# Side-chain swaps in an antibody Fv against a mycobacterial DNA-binding protein

## The starting interface

The starting design is an antibody Fv of 228 residues that meets its target, a DNA-binding protein from Mycobacteriales, through its three heavy-chain CDR loops. The target sequence may be one domain of a larger protein.

Target: MDIRQDLLAAGPTVPLWPTAGNAVGASRSTTYALAQRGEFPAKVLRLGSSYRVVTADLLALLRIENTAA

Starting design: VH: EVQLQQSGAELVRAGSSVKMSCKASGYEFTVYAMNWVKQRPGQGLEWIGYIVPALGIIKYNEKFKGKTTLTVDKSSSTAYMQLRSLTSEDSAVYFCARDEYRGGSYKFGYWGQGTTLTVSS VL: DIQMTQTTSSLSASLGDRVTISCRASQDISSKLNWYQQKPDGTVSLLIYYASNLQSGVPSRFSGSGSGTDYSLTISNLEQEDIATYFCQQTLRLPATFGGGTKLEIK

Structure prediction before any mutation:
């Protein structure tokens, strides 16, 4: 499964782990540590007991362009 | 603490190739794209391209496409730029700079010290 | 490509002065403009991003303003360490283009 395809098809947020963490190539422990410190490089939302990452910010950070271009 | 340490000055013959490095430390290397920038003496800055280590995404300024190859070694947290078919026009200082995205815009928040390339005829 | 123009290539001012450096884009860049400082030793650092946001660790005597096609960097209370060349950069579209630079000297 192509990470680029998954992100382009995703809704407005994705799970912090495994989706956002794998997309930036970070380990599970690094991913949660960055989010908990407010240092994850894309916007993180705390929704109940879970972390979500704004998909548009993640796409921009990773320089992923929409395939329609 | 975030540091980009570039390889040393190069003096090379016209027509040859050179590969310079940018070693990153103090952050998770795969998370941020790495940009490369050229500065010729008495001239401004030119963006060469970027590489996204996590996904291997590469974008070149069309002006440098065919001249330049960008690569990374994730295990050593090092970005590389190779320039081929060197001419005197390639004599410049070359910077690496870490890409950042914040608040809807991009910025180069951290820069290497630069690598001076001198191409002799 | 979006062209960035800094019409003033060199500028002299006295310590304590207020200095304004201008940058013009060839089209509206929606405030997606950064300012960089290059010291005489060649070191480059980010000062301002998104037209007016001060980068962390940068002295508050630096400020940015402007919109559309016209942008400015202002340095108040000029200090000796501000001897440098200043570059604007647009980040709206690739290739990310820089202005030609404004060299600041203290007389």
């Amino acid at each position: 499964m192509d990470i680029r395809q998954d992100l382009l098809a995703a809704g407005p947020t994705v799970p912090l782990w495994p989706t956002a963490g794998n997309a930036v190539g970070a380990s599970r422990s690094t991913t949660y540590a960055l989010a908990q410190r407010g240092e994850f490089p894309a916007k993180v939302l705390r929704l109940g007991s879970s972390y979500r990452v704004v998909t548009a910010d993640l796409l921009a950070l990773l320089r992923i362009e929409n395939t329609a271009a | 603490e975030v540091q980009l340490q570039q390889s040393g000055a190069e003096l090379v013959r016209a027509g040859s190739s050179v590969k310079m490095s940018c070693k990153a430390s103090g952050y998770e290397f795969t998370v941020y794209a790495m940009n490369w920038v050229k500065q010729r003496p008495g001239q401004g800055l030119e963006w060469i391209g970027y590489i996204v280590p996590a996904l291997g995404i590469i974008k070149y300024n069309e002006k440098f496409k065919g001249k330049t190859t960008l690569t990374v070694d994730k295990s050593s947290s090092t970005a590389y730029m190779q320039l081929r078919s060197l001419t005197s026009e390639d004599s410049a200082v070359y910077f690496c700079a870490r890409d950042e995205y914040r608040g809807g815009s991009y910025k180069f928040g951290y820069w290497g010290q630069g690598t001076t390339l001198t191409v002799s005829s | 490509d979006i062209q960035m123009t800094q019409t003033t290539s060199s500028l002299s001012a006295s310590l304590g002065d207020r200095v304004t450096i201008s940058c013009r884009a060839s089209q509206d860049i929606s405030s997606k403009l950064n300012w960089y400082q290059q010291k005489p030793d060649g070191t480059v650092s980010l000062l301002i991003y998104y037209a007016s946001n001060l980068q962390s660790g940068v002295p508050s005597r630096f400020s940015g303003s402007g919109s559309g096609t016209d942008y400015s960097l202002t340095i108040s209370n000029l200090e000796q360490e501000d001897i440098a060349t200043y570059f604007c950069q647009q980040t709206l579209r690739l290739p990310a283009t820089f202005g030609g630079g404004t060299k600041l000297e203290i007389k």

All structures here are models, and every effect on binding is a prediction drawn from them. Numbering runs sequentially along each chain and follows no antibody scheme.

CDR-H1 lies across target Val24, Gly25, Thr30, Pro41 and Leu61. CDR-H2 covers target Ile3, Arg4, Val24 and the stretch from Leu62 to Ile64. CDR-H3 rests on the helix carrying target Asp57 and Ala60, and forms a salt bridge with target Arg63 in the loop beyond. Each mutant is built on the running best, initially the starting design, and compared with it.

## The heavy-chain loops around target Ala60, Leu62 and Val24

The first mutant has tryptophan in place of heavy-chain Tyr106, which packs against target Ala60 and Arg63 and hydrogen-bonds to the Ala60 backbone. The calculation strongly disfavors it, and no reliable binding pose emerges. Tryptophan is bulkier and lacks the hydroxyl, so it may neither fit the space nor reproduce the hydrogen bond.

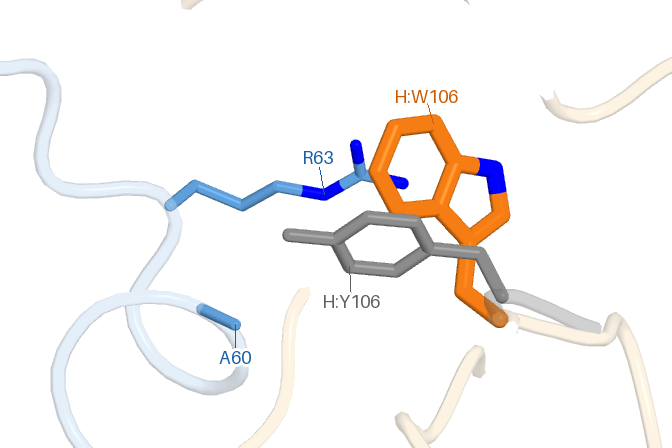
Tryptophan in place of heavy-chain Tyr106, laid onto the earlier design's pose beside target Ala60 and Arg63, with the old side chain gray, the new one orange and target residues blue. Dashes in these pictures mark polar contacts in a single prediction; only those that persist from model to model count as bonds in the text.

The next mutant combines that tryptophan with methionine in place of heavy-chain Val52 and isoleucine in place of heavy-chain Leu55. Val52 touches target Leu62 and Arg63, while Leu55 touches target Ile3, Leu62 and Ile64. This set is also strongly disfavored, and its placement is uncertain. The tryptophan alone has a similar effect, so little can be learned about the other two swaps.

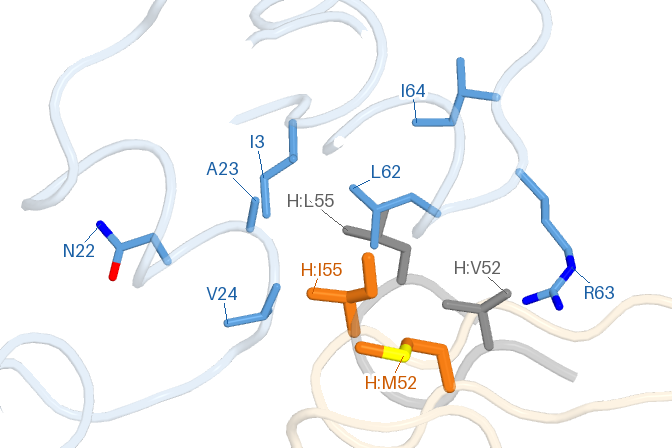
Methionine at heavy-chain position 52 and isoleucine at 55, with target residues including Ile3, Leu62, Arg63 and Ile64.

Another mutant carries lysine in place of heavy-chain Tyr32, valine in place of heavy-chain Ile57 and phenylalanine in place of heavy-chain Tyr106. Tyr32 lies on target Pro41 and Leu61, Ile57 on target Arg4, and Tyr106 on target Ala60 and Arg63. The calculation disfavors the trio by a wide margin and yields no dependable complex. A charge beside nonpolar residues and the missing hydroxyl at position 106 are both plausible costs, but they cannot be separated.

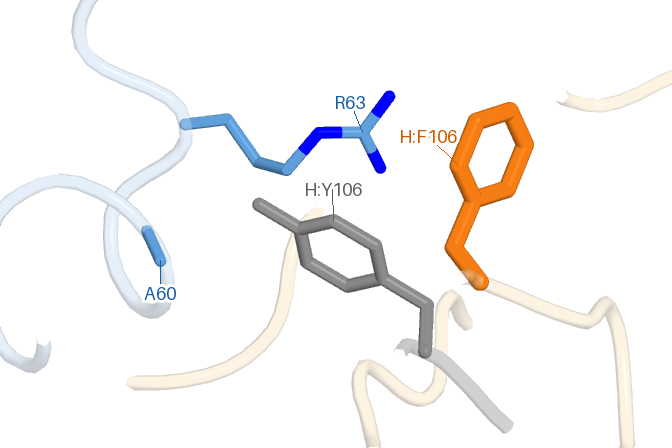
Phenylalanine in place of heavy-chain Tyr106, beside target Ala60 and Arg63.

Tyrosine in place of heavy-chain Ile57, the neighbor of target Arg4, is tested alone. It is disfavored by the calculation. The ring only grazes target Arg4, Arg63 and Glu65, which suggests that its extra bulk finds no snug seat on this charged surface.

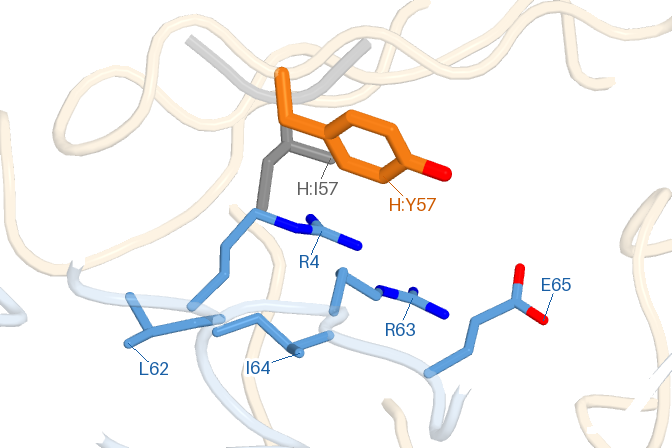
Tyrosine in place of heavy-chain Ile57, with target residues including Arg4, Arg63 and Glu65.

In CDR-H1, isoleucine goes in place of heavy-chain Thr30, which hydrogen-bonds to the backbone of target Val24 and Gly25. The mutant is heavily disfavored, with no convincing pose. Isoleucine keeps the branched shape of threonine but has no hydroxyl, so it probably leaves those backbone groups without a partner.

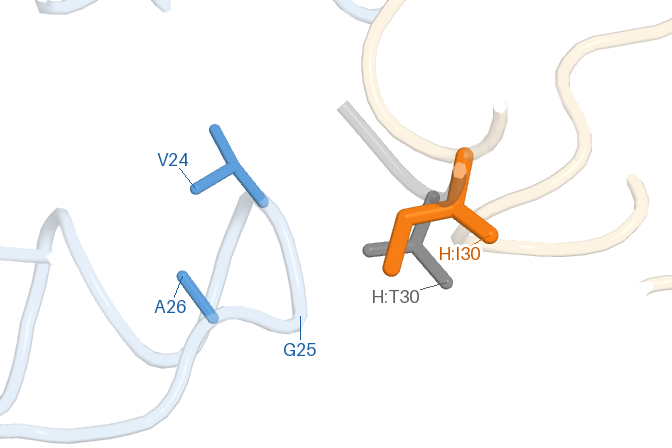
Isoleucine in place of heavy-chain Thr30, near target Val24, Gly25 and Ala26.

The following mutant has aspartate in place of heavy-chain Glu28 and phenylalanine in place of both heavy-chain Leu55 and Tyr101. Glu28 rests on target Thr30, Leu55 on target Ile3, Leu62 and Ile64, and Tyr101 on target Asp57 and Ala60. Together the swaps are sharply disfavored, and the model cannot place the Fv reliably. The shorter acid, the added ring or the lost hydroxyl could each contribute.

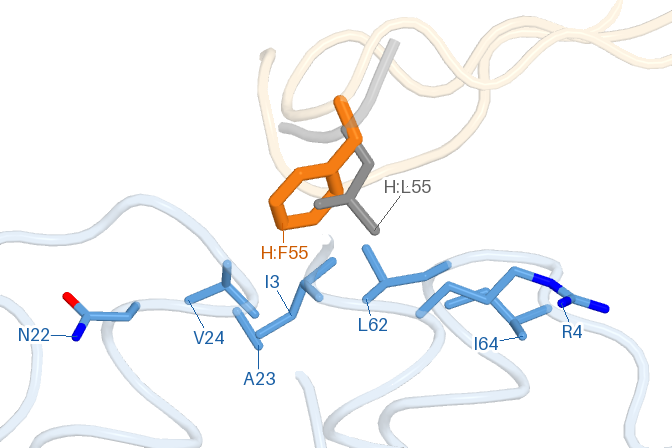
Phenylalanine in place of heavy-chain Leu55, with target residues including Ile3, Val24, Leu62 and Ile64.

A further combination puts tryptophan in place of heavy-chain Val31, histidine in place of heavy-chain Tyr32 and isoleucine in place of heavy-chain Val52. The original residues contact target Val24 and Pro41, Pro41 and Leu61, and Leu62 and Arg63, respectively. The calculation strongly disfavors this mutant, leaving its binding mode unresolved. Both valines give way to larger side chains, so crowding is possible, though no single swap can be blamed.

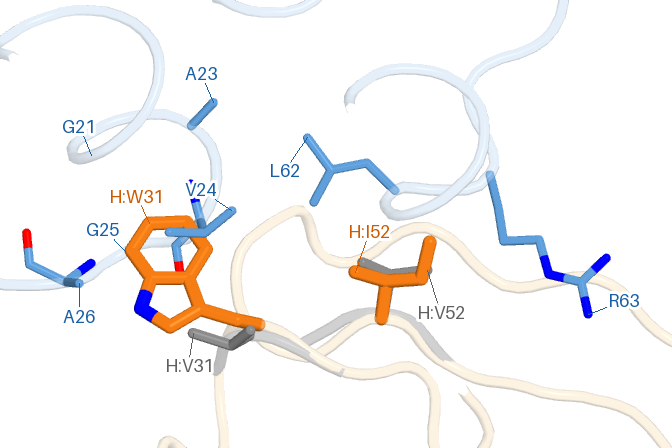
Tryptophan at heavy-chain position 31 and isoleucine at 52, laid onto the earlier design's pose near target Val24, Gly25, Leu62 and Arg63.

Phenylalanine in place of heavy-chain Leu55 now appears by itself, where the leucine nestles among target Ile3, Leu62 and Ile64. It is strongly disfavored and gives no trustworthy pose. Both residues are hydrophobic, so shape is the likely problem: a rigid, flat ring may not fit where leucine does. This swap could also account for the result of the earlier triple mutant containing it.

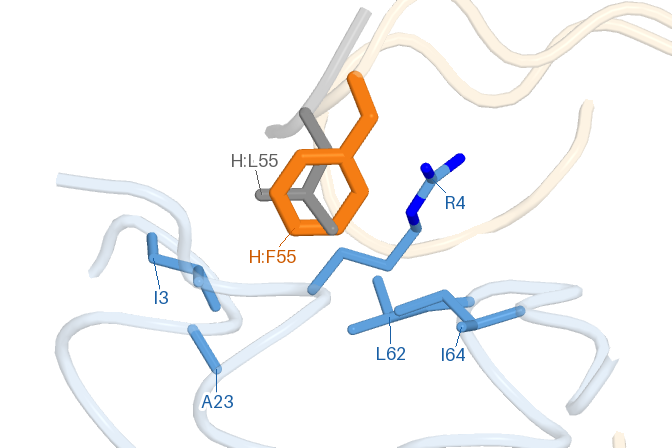
Phenylalanine as the sole swap at heavy-chain position 55, with target Ile3, Arg4, Ala23, Leu62 and Ile64.

## CDR-H2 and CDR-H1 near target Arg63, Arg4 and Pro41

Leucine is introduced in place of heavy-chain Tyr50, which packs against target Arg63. The calculation favors this mutant, and it becomes the running best. Leucine keeps the contact, and heavy-chain Lys59 now packs on Arg63 as well. The smaller side chain may let its neighbors settle more closely around the arginine.

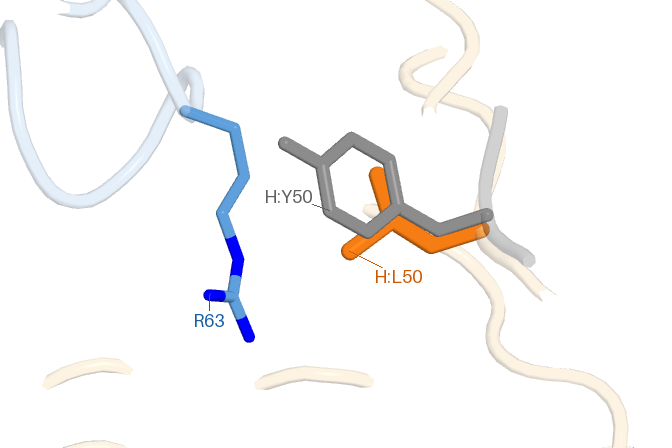
Leucine in place of heavy-chain Tyr50, beside target Arg63.

With Leu50 retained, the next swap is threonine in place of heavy-chain Tyr32, whose contact in this background is target Pro41. The calculation has no real preference, and the running best stands. Threonine touches target Leu61 instead, so one nonpolar contact may simply offset the other.

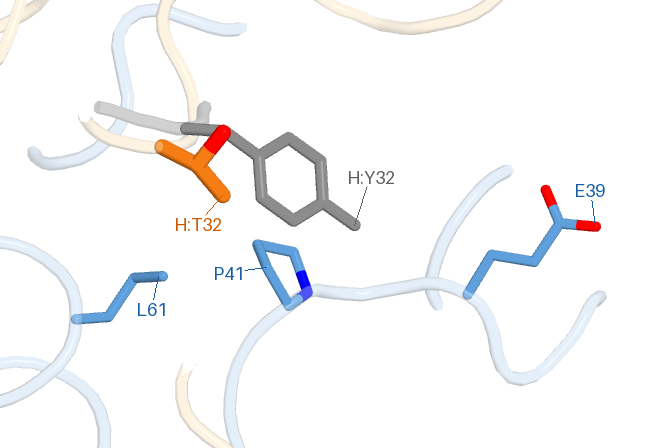
Threonine in place of heavy-chain Tyr32, with target Glu39, Pro41 and Leu61.

Phenylalanine in place of the same Tyr32 removes only the hydroxyl from the ring lying on target Pro41. It is neither favored nor disfavored, and is not kept. The ring still meets Pro41, implying that the hydroxyl contributes little.

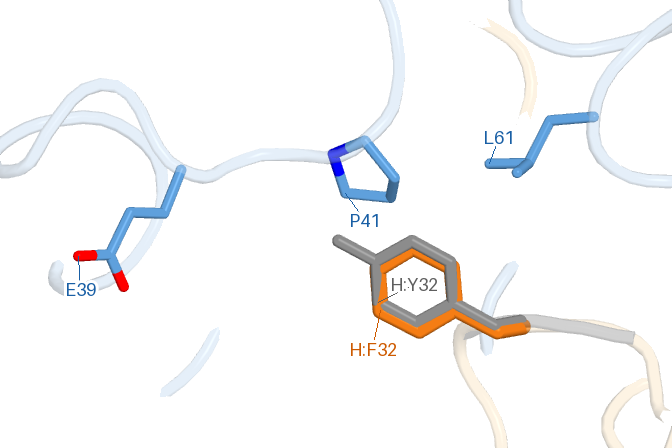
Phenylalanine in place of heavy-chain Tyr32, with target Glu39, Pro41 and Leu61.

Aspartate then goes in place of heavy-chain Ile57, which in the running best leans on target Ile64. This swap is favored by the calculation and is carried forward along with Leu50. The aspartate forms a salt bridge with target Arg4. A short acid can pair with the arginine's positive charge, which probably explains why it suits this position better than either isoleucine or tyrosine.

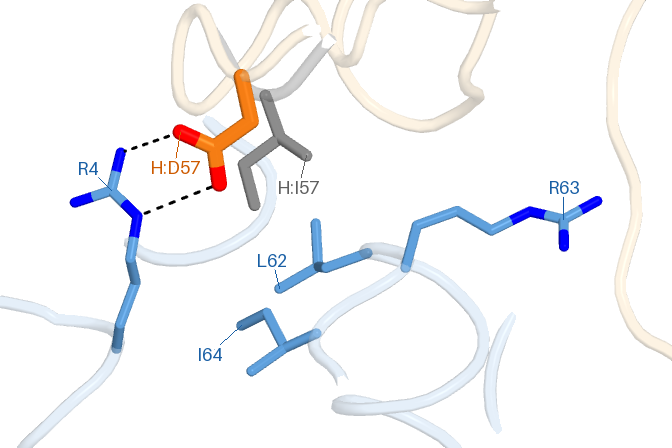
Aspartate in place of heavy-chain Ile57, with target Arg4, Leu62, Arg63 and Ile64.

On that background, tryptophan is tried in place of heavy-chain Tyr32, still in contact with target Pro41. The calculation disfavors it. The indole keeps the Pro41 contact and heavy-chain Tyr101 gains one with target Leu61, so the contacts do not explain the decline. Since threonine and phenylalanine are tolerated, the position may have an upper size limit.

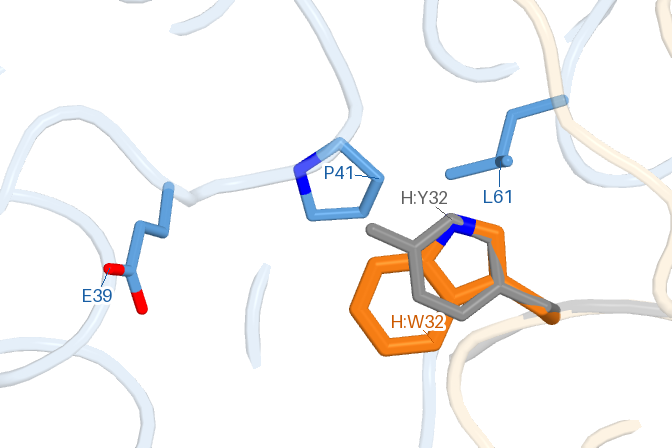
Tryptophan in place of heavy-chain Tyr32, with target Glu39, Pro41 and Leu61.

## The heavy-chain loops along target Asp57, Leu34 and Arg63

In CDR-H3, lysine is put in place of heavy-chain Tyr101, which lies against target Asp57 and Ala60. The mutant is strongly disfavored by the calculation. Lysine reaches Ala60 but loses the contact with target Asp57, and no salt bridge forms despite their opposite charges. A broad ring seems to cover this helix face better than a slender, flexible chain.

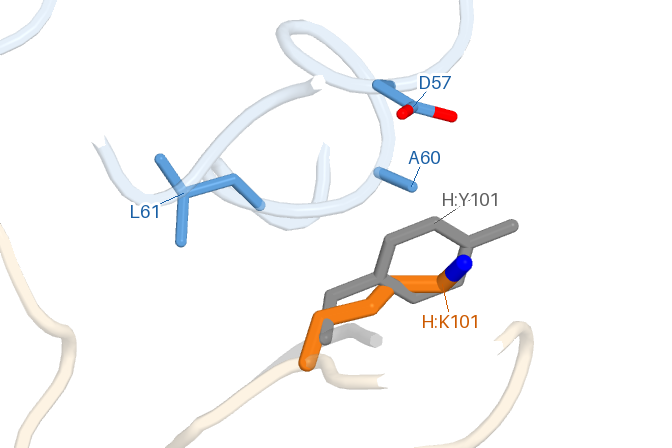
Lysine in place of heavy-chain Tyr101, with target Asp57, Ala60 and Leu61.

The next mutant has isoleucine in place of heavy-chain Val31, tyrosine in place of heavy-chain Leu50 and isoleucine in place of heavy-chain Pro53. Val31 touches target Val24 and Pro41, Leu50 touches target Arg63, and Pro53 has no consistent target contact. The calculation favors the combination, making it the running best, with heavy-chain Asp57 retained.

Ile31 keeps the valine's contacts and extends to target Leu34. The restored Tyr50 packs on target Arg63, while heavy-chain Lys59 loses both its packing and its backbone hydrogen bond with that residue. Ile53 makes no lasting contact either, though replacing a proline could alter the loop. Fuller nonpolar packing at position 31 is a plausible source of the gain, but no mutant isolates it.

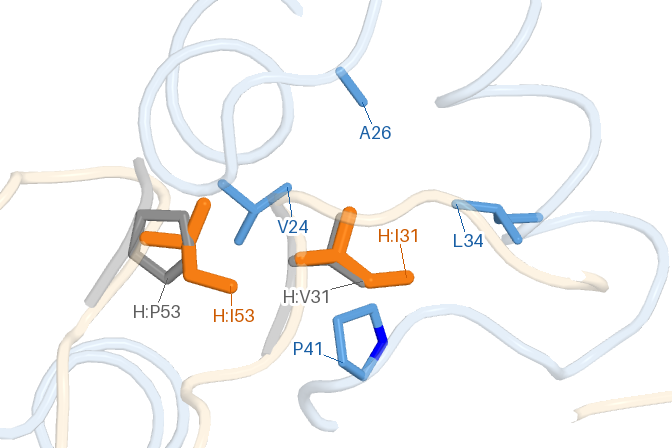
Isoleucine in place of heavy-chain Val31 and Pro53, with target Val24, Ala26, Leu34 and Pro41.

Glutamate in place of heavy-chain Asp99 lengthens the acid that forms a salt bridge with target Arg63. This mutant is disfavored. The bridge survives, but heavy-chain Tyr32 loses the contact it has with target Leu61 in the running best. The extra methylene may nudge the neighboring loops out of register.

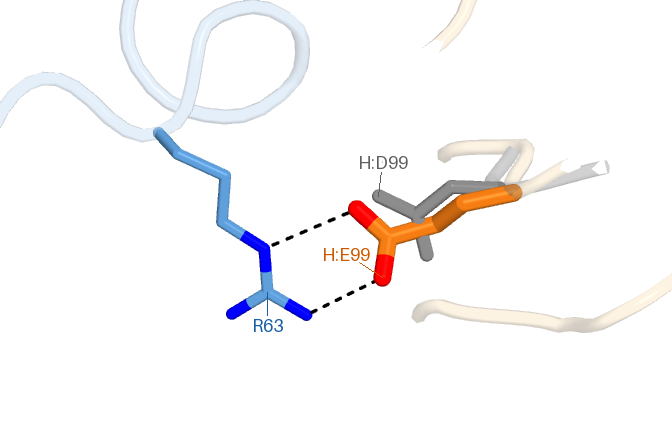
Glutamate in place of heavy-chain Asp99, beside target Arg63.

## CDR-L3 and the target's C-terminal tail

Isoleucine is placed at light-chain position 94, in place of a leucine that only brushes target Arg63. The calculation is indifferent to the swap, and it is not retained. Isoleucine makes no persistent contact, and there was apparently little to lose.

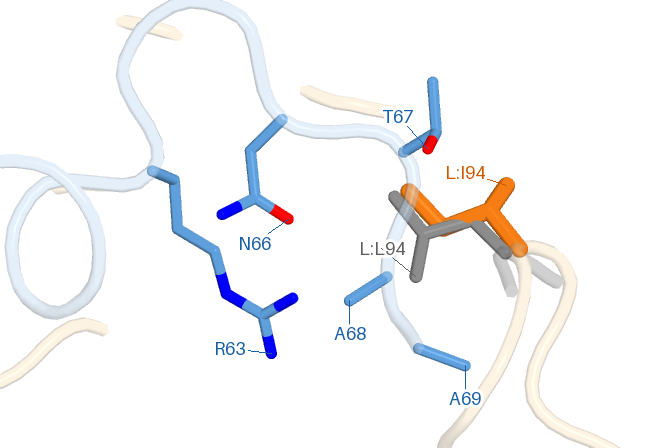
Isoleucine in place of light-chain Leu94, with target Arg63 and Asn66 through Ala69.

Phenylalanine in place of light-chain Leu94 brings a larger side chain to that same faint contact with target Arg63. The predicted outcome is essentially unchanged, so leucine stays. The ring packs against target Thr67, Ala68 and Ala69, while heavy-chain Tyr106 gains a hydrogen bond to target Asn66 and packs on Asn66 and Ala68. These contacts bring no clear benefit, perhaps because the end of the target chain is mobile and costly to pin down.

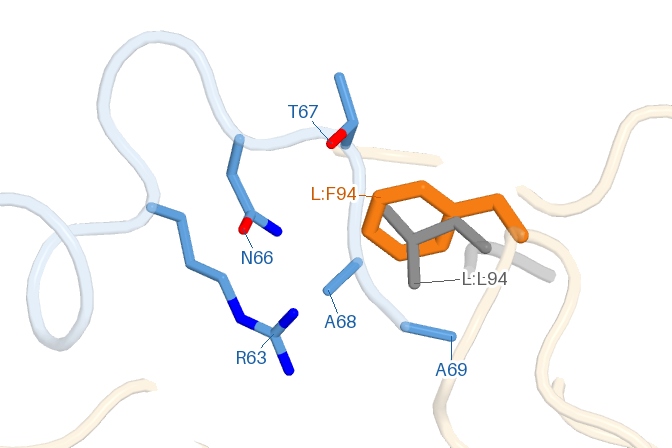
Phenylalanine in place of light-chain Leu94, with target Arg63 and Asn66 through Ala69.

## The resulting design and what the target prefers

The best design overall has isoleucine in place of heavy-chain Val31 and Pro53, and aspartate in place of heavy-chain Ile57. Heavy-chain position 50 is back to tyrosine, and the light chain is unchanged. The calculation strongly favors it over the start and models its interface with confidence.

Final design: VH: EVQLQQSGAELVRAGSSVKMSCKASGYEFTIYAMNWVKQRPGQGLEWIGYIVIALGDIKYNEKFKGKTTLTVDKSSSTAYMQLRSLTSEDSAVYFCARDEYRGGSYKFGYWGQGTTLTVSS VL: DIQMTQTTSSLSASLGDRVTISCRASQDISSKLNWYQQKPDGTVSLLIYYASNLQSGVPSRFSGSGSGTDYSLTISNLEQEDIATYFCQQTLRLPATFGGGTKLEIK

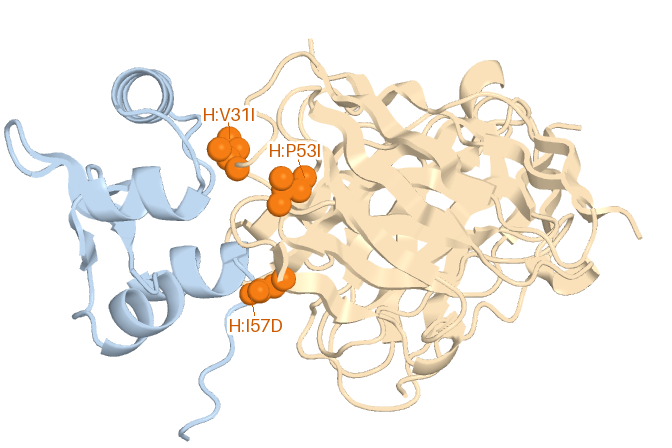
The whole final complex, with the target pale blue, the binder pale orange and the side chains that differ from the start as orange spheres.

The predictions favor an interface carried by the heavy chain, with short acids facing the target's arginines: heavy-chain Asp57 for target Arg4 and heavy-chain Asp99 for target Arg63. They favor keeping heavy-chain Thr30 and Tyr106, which hydrogen-bond to the target backbone at Val24, Gly25 and Ala60, and the ring of heavy-chain Tyr101 against the helix.

The nonpolar patches appear to suit aliphatic side chains of moderate size. Heavy-chain Leu55 and Val52 cover the region around target Leu62, and heavy-chain Ile31 spans target Val24, Leu34 and Pro41, although Ile31 and Ile53 are supported only as part of a combination. There is more latitude at heavy-chain position 32, which takes tyrosine, phenylalanine or threonine, and at heavy-chain position 50, where leucine and tyrosine each appear in favored designs.

The predictions argue against extra aromatic bulk at heavy-chain positions 32, 55, 57 and 106, and against isoleucine at 30, glutamate at 99 or lysine at 101. Reaching the target's tail from light-chain position 94 brings no computed advantage.